An arginine, with a long side chain to pack against and a positive charge at its tip, stands out on one surface of the DUF6916 domain-containing protein from Ensifer. This protein is our target, and the binder is a nanobody.

Target sequence: MELLTLQNFAGCVGQAFDLSLGESTVPLTLAEASPGTTQILPGMRRAPFSLVFRSSSAIVLPQQIYRLRNASLGALEIFLVPVARDKQGIVYQAVFN

Starting nanobody: QVQLVETGGGLVQTGGSLRLSCKASGRTSDIQTNGWFRQAPGKERDFVAKIIIIFGITTYADSVKGRFTISRDNASNMVYLLMNNLKPEDTAVYYCAASEDFDLFNNGEDFFDYWGQGTQVTVSS

Folding the sequences together gives this model.
Amino acid sequence: MELLTLQNFAGCVGQAFDLSLGESTVPLTLAEASPGTTQILPGMRRAPFSLVFRSSSAIVLPQQIYRLRNASLGALEIFLVPVARDKQGIVYQAVFN
Amino acid sequence: QVQLVETGGGLVQTGGSLRLSCKASGRTSDIQTNGWFRQAPGKERDFVAKIIIIFGITTYADSVKGRFTISRDNASNMVYLLMNNLKPEDTAVYYCAASEDFDLFNNGEDFFDYWGQGTQVTVSS
Repeated sequence: MELLTLQNFAGCVGQAFDLSLGESTVPLTLAEASPGTTQILPGMRRAPFSLVFRSSSAIVLPQQIYRLRNASLGALEIFLVPVARDKQGIVYQAVFN
Repeated sequence: QVQLVETGGGLVQTGGSLRLSCKASGRTSDIQTNGWFRQAPGKERDFVAKIIIIFGITTYADSVKGRFTISRDNASNMVYLLMNNLKPEDTAVYYCAASEDFDLFNNGEDFFDYWGQGTQVTVSS
């Protein structure tokens, strides 16, 4: 399995990533894919980056690894952190190193 | 609407302690973040501390870390600011604030929807 990079996610901005919670699915939208603040360094497998996802669900999910599914990228396991709630819903951040 | 009323201000000597209280009333079930701000004469209102209710996560301004503690009693909707080792530069009007939202990184006053009238804290030399 190849390592996913910022480029893979950048092409999916605006797309749904369906988060699985047992029998339920929570649709997340990938709102942003951004390079990290650190350049790739010796020993790193890829340049760091971050993703921002949004959910319109009223439920705030705790930080943990979740299974997500996206039509372009397939099944993924991503560590999500709820970082904000605003009028448009819940904002989650994922950081990749 | 939410109303916030601060109590517990007063005069204290350098090195002393005070505990501020904030009582929330009205439609308090929608509140997700409680905070404390302070305003010294001639200065802008500055962030002191906040607590995000659902996570119990607390955030402090650098100038008060280790000396001040924000806490909340969920049963009574009371919010507290315990201020230890007070210094003259802590002299200010202290405001209780509340927001219907949460944000780990936003400590700005414009994030907060509701404000109390303030209570004076004066720290003498």

All structures and outcomes here are computed predictions, unverified by measurement. Residues are numbered sequentially along each chain, not by an antibody scheme.

The arginine, Arg85, follows Val81, Pro82, Val83 and Ala84 in a target strand. The nanobody's CDR3 runs alongside, with Phe102 and Leu104 forming backbone hydrogen bonds to the strand. Gln32 of CDR1 rests against the arginine, while Ile54 and Phe55 of CDR2 meet Val60 in a nearby target loop. Each variant is built on the best design so far, the working design, and compared with it.

## Variant 1: position 101

Asp101Ser is predicted to make the nanobody a tighter binder than the starting design. In CDR3, the aspartate lies against target Arg85 without forming a salt bridge, whereas serine hydrogen-bonds to the arginine's backbone. That bond may outweigh the one binder Glu100 loses with the same residue. The substitution is kept.

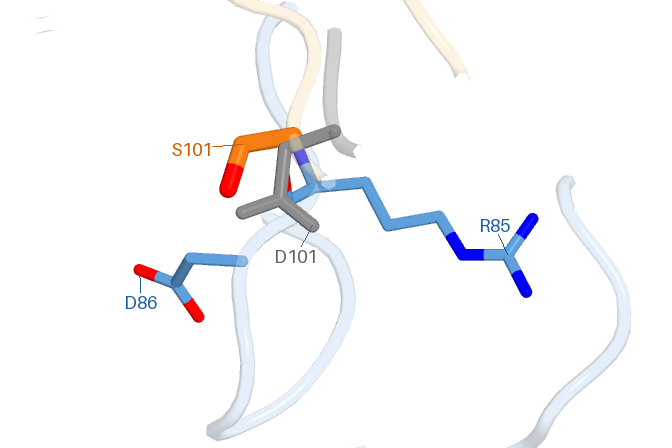
Asp101Ser beside Arg85 and Asp86, with the old side chain gray, the new one orange and target residues blue. Dashes in these pictures mark polar contacts in a single prediction; the description keeps to bonds found in a majority of the models.

## Variant 2: positions 32 and 103

Carrying Gln32Asp/Asp103Asn, the modelled complex appears more stable. In CDR1, glutamine's hydrogen bond and packing with target Arg85 give way to a salt bridge. In CDR3, asparagine sits against target Ala84 as aspartate did, but brings no charge to that nonpolar side chain. Either change could help, and both carry forward.

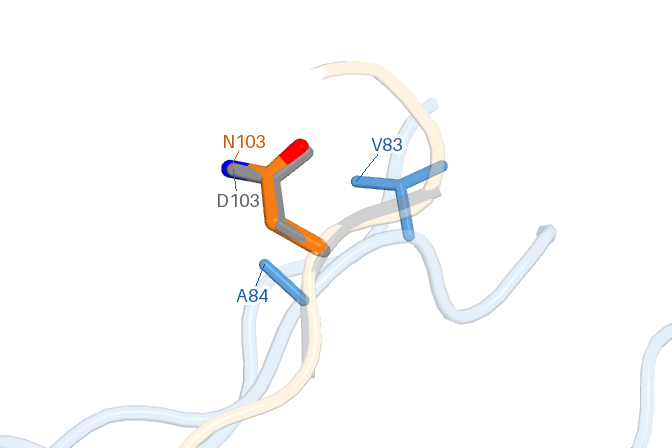
Asp103Asn beside target Val83 and Ala84.

## Variant 3: positions 32 and 105

Under Asp32Gly/Phe105Tyr, predicted binding is worse. Glycine gives up the salt bridge and hardly reaches target Arg85. Tyrosine preserves the ring's contact with target Val83 and adds a hydrogen bond to Gln93. Binder Glu100 and Phe102 also gain contacts, so the missing charge pair is the likeliest cost. Neither substitution is kept.

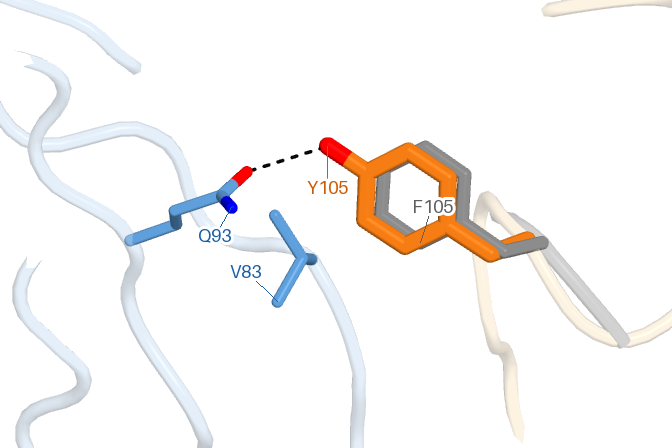
Phe105Tyr beside target Val83 and Gln93.

## Variant 4: positions 57 and 104

The expected effect of Ile57Arg/Leu104Tyr is that binding gets stronger. Leucine touches only target Val83. Tyrosine retains the backbone pairing there, spreads across Val81, Pro82 and Val83, and hydrogen-bonds to the Pro82 backbone. Binder position 57, in CDR2, has no lasting contact before or after, which points to the tyrosine without proving it responsible. Both join the working design.

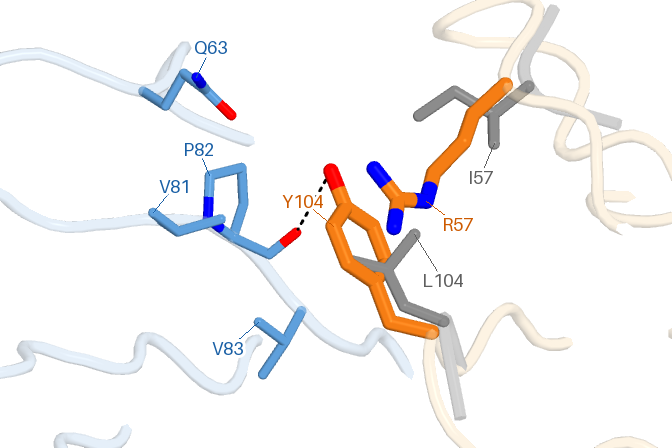
Leu104Tyr and Ile57Arg, with target Gln63, Val81, Pro82 and Val83.

## Variant 5: positions 105 and 110

Under Phe105Tyr/Asp110Ser, predicted affinity holds about steady. Tyrosine again stays on target Val83 and bonds to Gln93, while neither residue at binder position 110 engages the target steadily. An added hydrogen bond can bring little, perhaps because its partners must first give up bonds to water. The working design is unchanged.

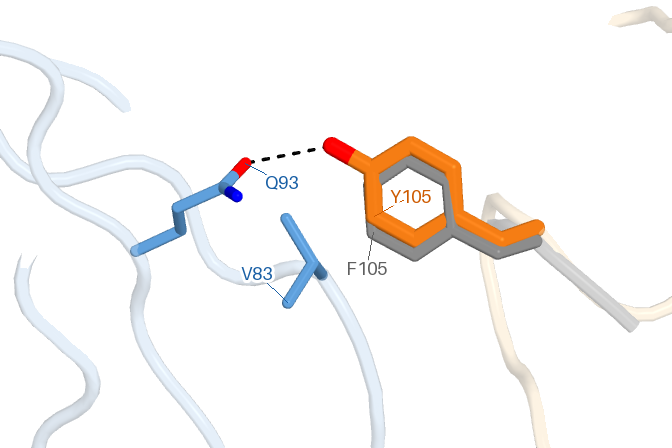
Phe105Tyr with target Val83 and Gln93.

## Variant 6: positions 55 and 101

Phe55Tyr/Ser101Tyr is predicted to make the nanobody a tighter binder. The CDR2 ring shifts from target Val60 and Pro82 to Leu61 and Pro62, and its new hydroxyl allows a hydrogen bond to the Val60 backbone. In CDR3, Ser101 by now only grazes target Arg85 and Asp86, whereas tyrosine lies against both and reaches Lys87. Both changes plausibly improve the fit, and both are kept.

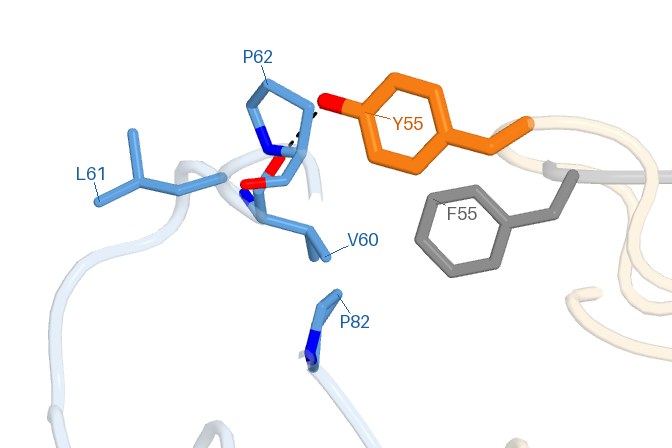
Phe55Tyr among target Val60, Leu61, Pro62 and Pro82.

## Variant 7: position 104

Carrying Tyr104Arg, the modelled complex appears less stable. Arginine preserves the hydrogen bonds to target Pro82 and Val83, but its packing shrinks to Val83 alone. Binder Tyr55 also moves toward target Pro82, losing Leu61 and the Val60 bond. A flat ring seems to cover this nonpolar stretch better than a flexible, charged chain, and Tyr104 stays.

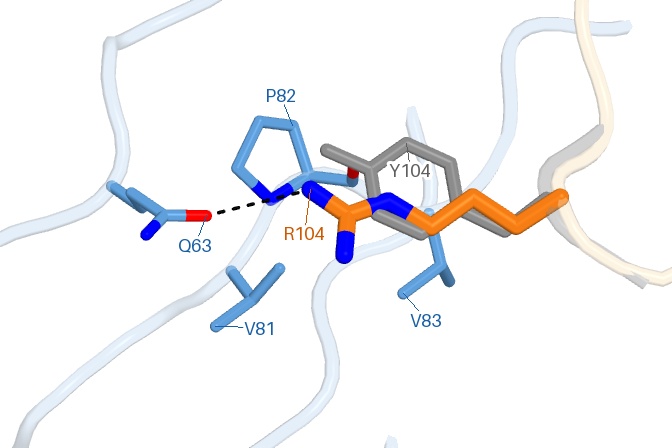
Tyr104Arg beside target Gln63, Val81, Pro82 and Val83.

## Variant 8: positions 55 and 103

Under Tyr55Trp/Asn103Leu, predicted binding is far worse. The variant has no reliable placement on the target, so its contacts cannot explain the result. Tryptophan is bulkier and lacks the hydroxyl suited to the target's Val60 backbone, while leucine removes a polar amide beside Ala84. Either could be costly, and both are dropped.

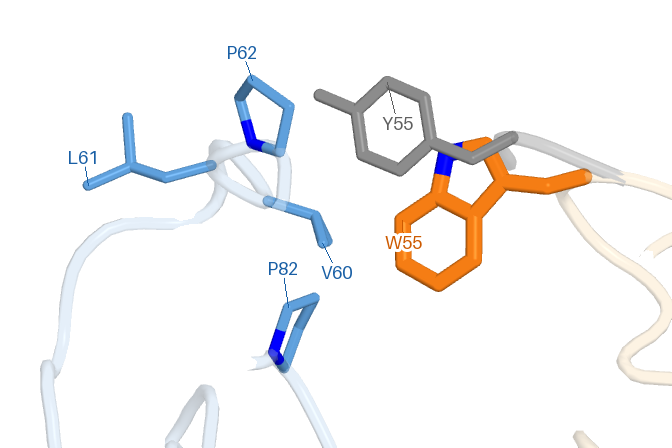
Tyr55Trp with target Val60, Leu61, Pro62 and Pro82.

## Variant 9: positions 55 and 105

The expected effect of Tyr55Arg/Phe105Arg is that binding gets much weaker. Binder Arg55 still touches target Pro62 but loses Leu61 and the bond to Val60. Binder Arg105 abandons target Val83 and finds no steady partner. Trading rings for charged chains probably leaves these hydrophobic patches poorly covered, and the variant is set aside.

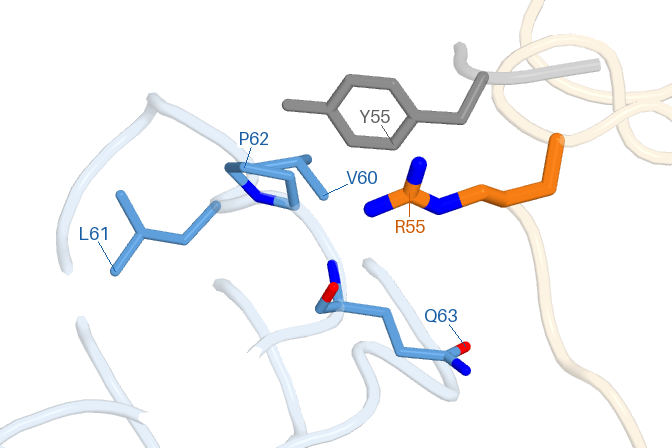
Tyr55Arg beside target Val60, Leu61, Pro62 and Gln63.

## Variant 10: positions 102 and 103

Under Phe102Asn/Asn103Asp, predicted affinity drops sharply, and no trustworthy bound structure emerges. In the working design, Phe102 spans target Val60, Val83, Ala84 and Arg85, linking loop and strand. A small polar asparagine is unlikely to fill that space, and aspartate returns a charge beside Ala84. Their effects cannot be separated, and neither is kept.

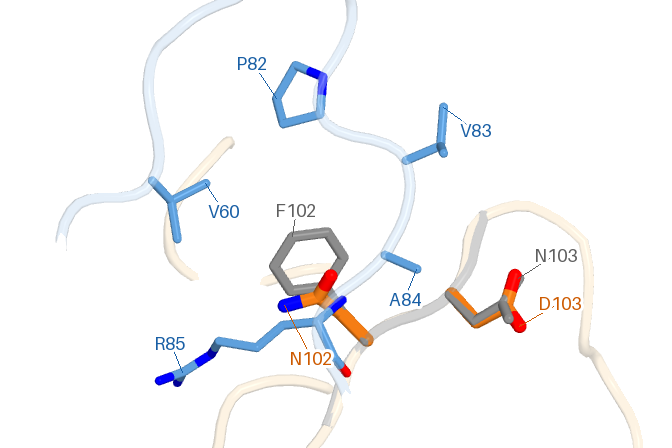
Phe102Asn/Asn103Asp laid onto the earlier design's pose, with target Val60 and Pro82 through Arg85.

## Variant 11: positions 101 and 104

Tyr101Asp/Tyr104Pro is expected to make the nanobody a far looser binder. Its position on the target is uncertain, so we can reason only from what is removed. One ring covered target Arg85 through Lys87, and the other Val81 through Val83. Proline also lacks a backbone NH and could disrupt the pairing with Val83. Both tyrosines stay.

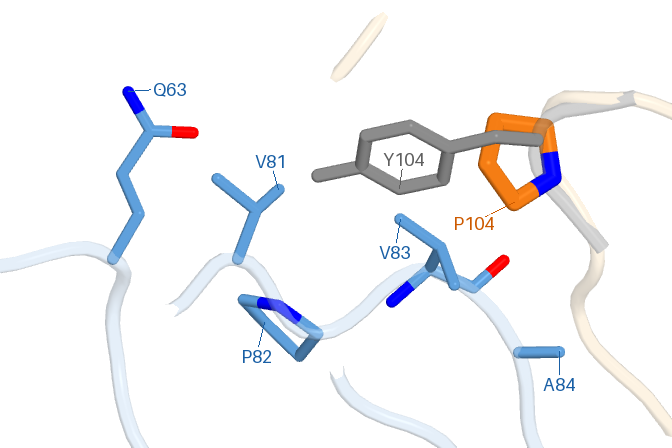
Tyr104Pro laid onto the earlier design's pose, with target Gln63 and Val81 through Ala84.

## Variant 12: positions 55 and 103

Carrying Tyr55Phe/Asn103Tyr, the modelled complex appears less stable. Without its hydroxyl, the CDR2 ring loses the backbone bond, leaves target Leu61 and Pro62, and returns to Val60 and Pro82. Binder Tyr103 contacts target Asp86 in place of Ala84. This fits a useful role for the Tyr55 hydroxyl, though the larger residue at 103 may also cost something. Neither is adopted.

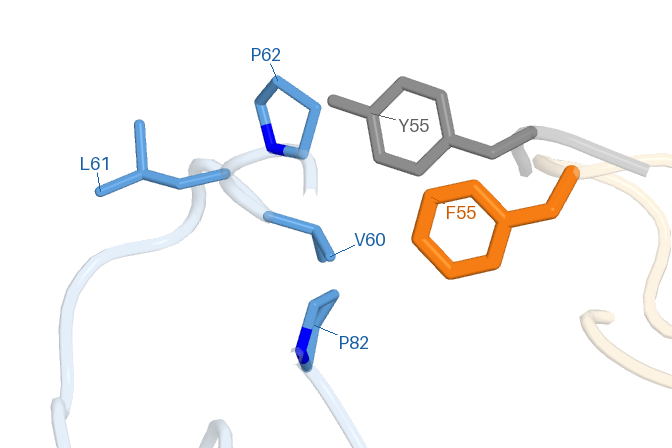
Tyr55Phe among target Val60, Leu61, Pro62 and Pro82.

## Variant 13: positions 32 and 103

Under Asp32Glu/Asn103Asp, computed binding is much worse. The local contacts do not show why, since glutamate maintains the salt bridge to target Arg85 and aspartate still rests on Ala84. Farther away, binder Tyr55 lets go of target Val60, Leu61 and Pro62 and settles on Pro82. The longer side chain or the added charge may shift how the nanobody sits. The pair is discarded.

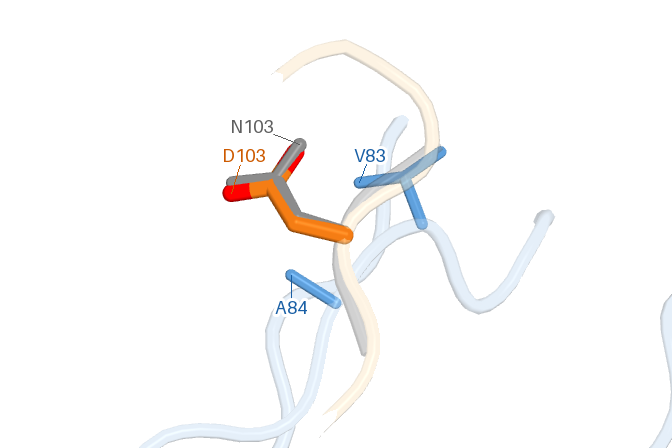
Asn103Asp beside target Val83 and Ala84.

## Variant 14: positions 103 and 104

The predicted effect of Asn103Leu/Tyr104Trp is that binding gets much weaker, and there is no dependable structure to inspect. Tryptophan may fit poorly where tyrosine both covers target Val81 through Val83 and bonds to the Pro82 backbone. However, leucine also replaces the asparagine beside target Ala84 in variant 8, which fares similarly, so it is equally suspect. The working design stands.

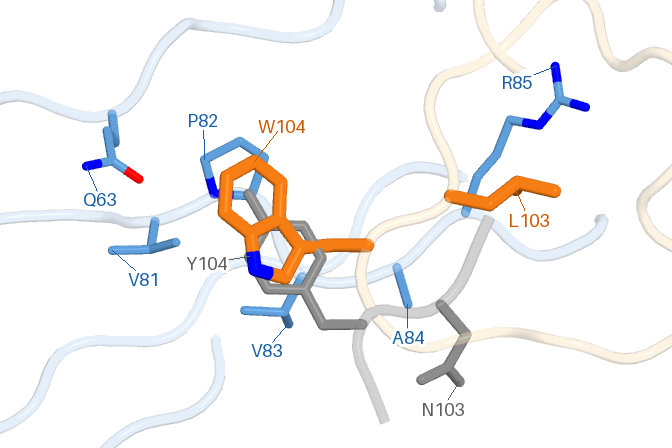
Tyr104Trp and Asn103Leu, with target Gln63 and Val81 through Arg85.

## Variant 15: positions 102 and 104

Under Phe102Gln/Tyr104Val, expected affinity falls steeply. The new contacts are too uncertain to read, but the old rings together cover target Val60 and the strand from Val81 to Arg85. Polar glutamine and short valine can in principle still pair through their backbones, which suggests that the side chains matter too. Neither is retained.

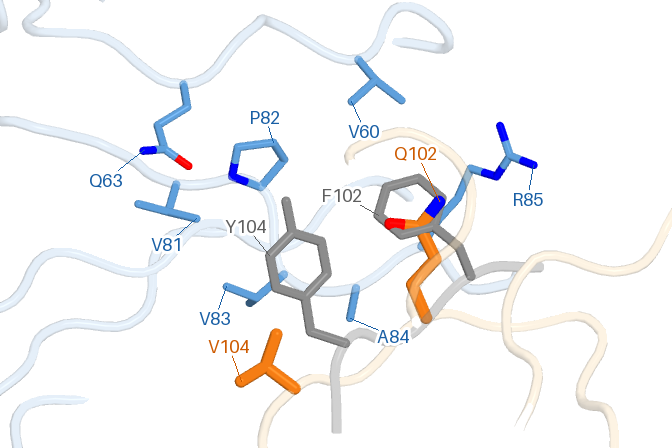
Phe102Gln/Tyr104Val with target Val60, Gln63 and Val81 through Arg85.

## Variant 16: positions 54 and 55

Ile54Ala/Tyr55His is predicted to make the nanobody a much looser binder. Alanine loses isoleucine's hold on target Val60. Histidine touches Pro82 but reproduces neither tyrosine's bond to Val60 nor its packing against Leu61 and Pro62. CDR2 thus releases this target loop, a plausible cause of the decline, and both substitutions are dropped.

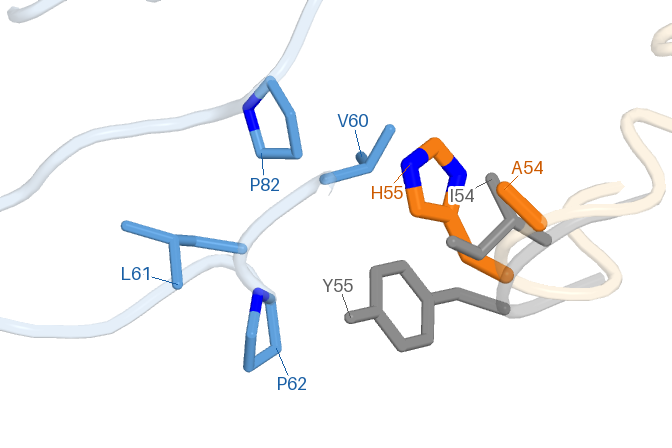
Tyr55His and Ile54Ala beside target Val60, Leu61, Pro62 and Pro82.

## The resulting design

The best design overall is variant 6, which differs from the start by Gln32Asp/Phe55Tyr/Ile57Arg/Asp101Tyr/Asp103Asn/Leu104Tyr. It is predicted to bind far better than the starting nanobody, and its interface is modelled with confidence.

Final nanobody: QVQLVETGGGLVQTGGSLRLSCKASGRTSDIDTNGWFRQAPGKERDFVAKIIIIYGRTTYADSVKGRFTISRDNASNMVYLLMNNLKPEDTAVYYCAASEYFNYFNNGEDFFDYWGQGTQVTVSS

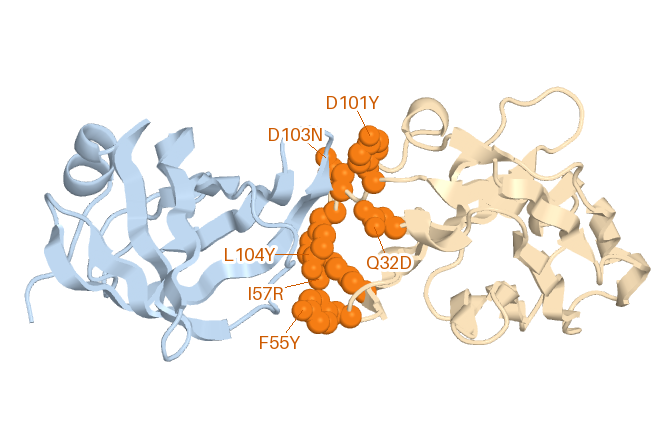
The whole final complex, with the target pale blue, the binder pale orange and side chains that differ from the start as orange spheres.

The predictions favor a CDR3 that pairs its backbone with target Val83 and Arg85 and covers the strand with aromatic rings. On the binder, Phe102 bridges strand and loop, Tyr101 reaches across target Arg85 to Lys87, and Tyr104 combines broad packing with a hydrogen bond. Position 105 appears to accept phenylalanine or tyrosine. At 103, small, neutral asparagine is favored, although it is never tested alone.

Around this core, the predictions favor binder Asp32 for a salt bridge to target Arg85, and hydrophobic Ile54 with hydroxyl-bearing Tyr55 to hold the target loop from Val60 to Pro62. Mostly on the evidence of paired substitutions, they advise against removing or lengthening the acid at binder position 32, placing an acid or a large hydrophobic residue at 103, and exchanging the interface rings for charged or smaller residues, proline or bulkier tryptophan.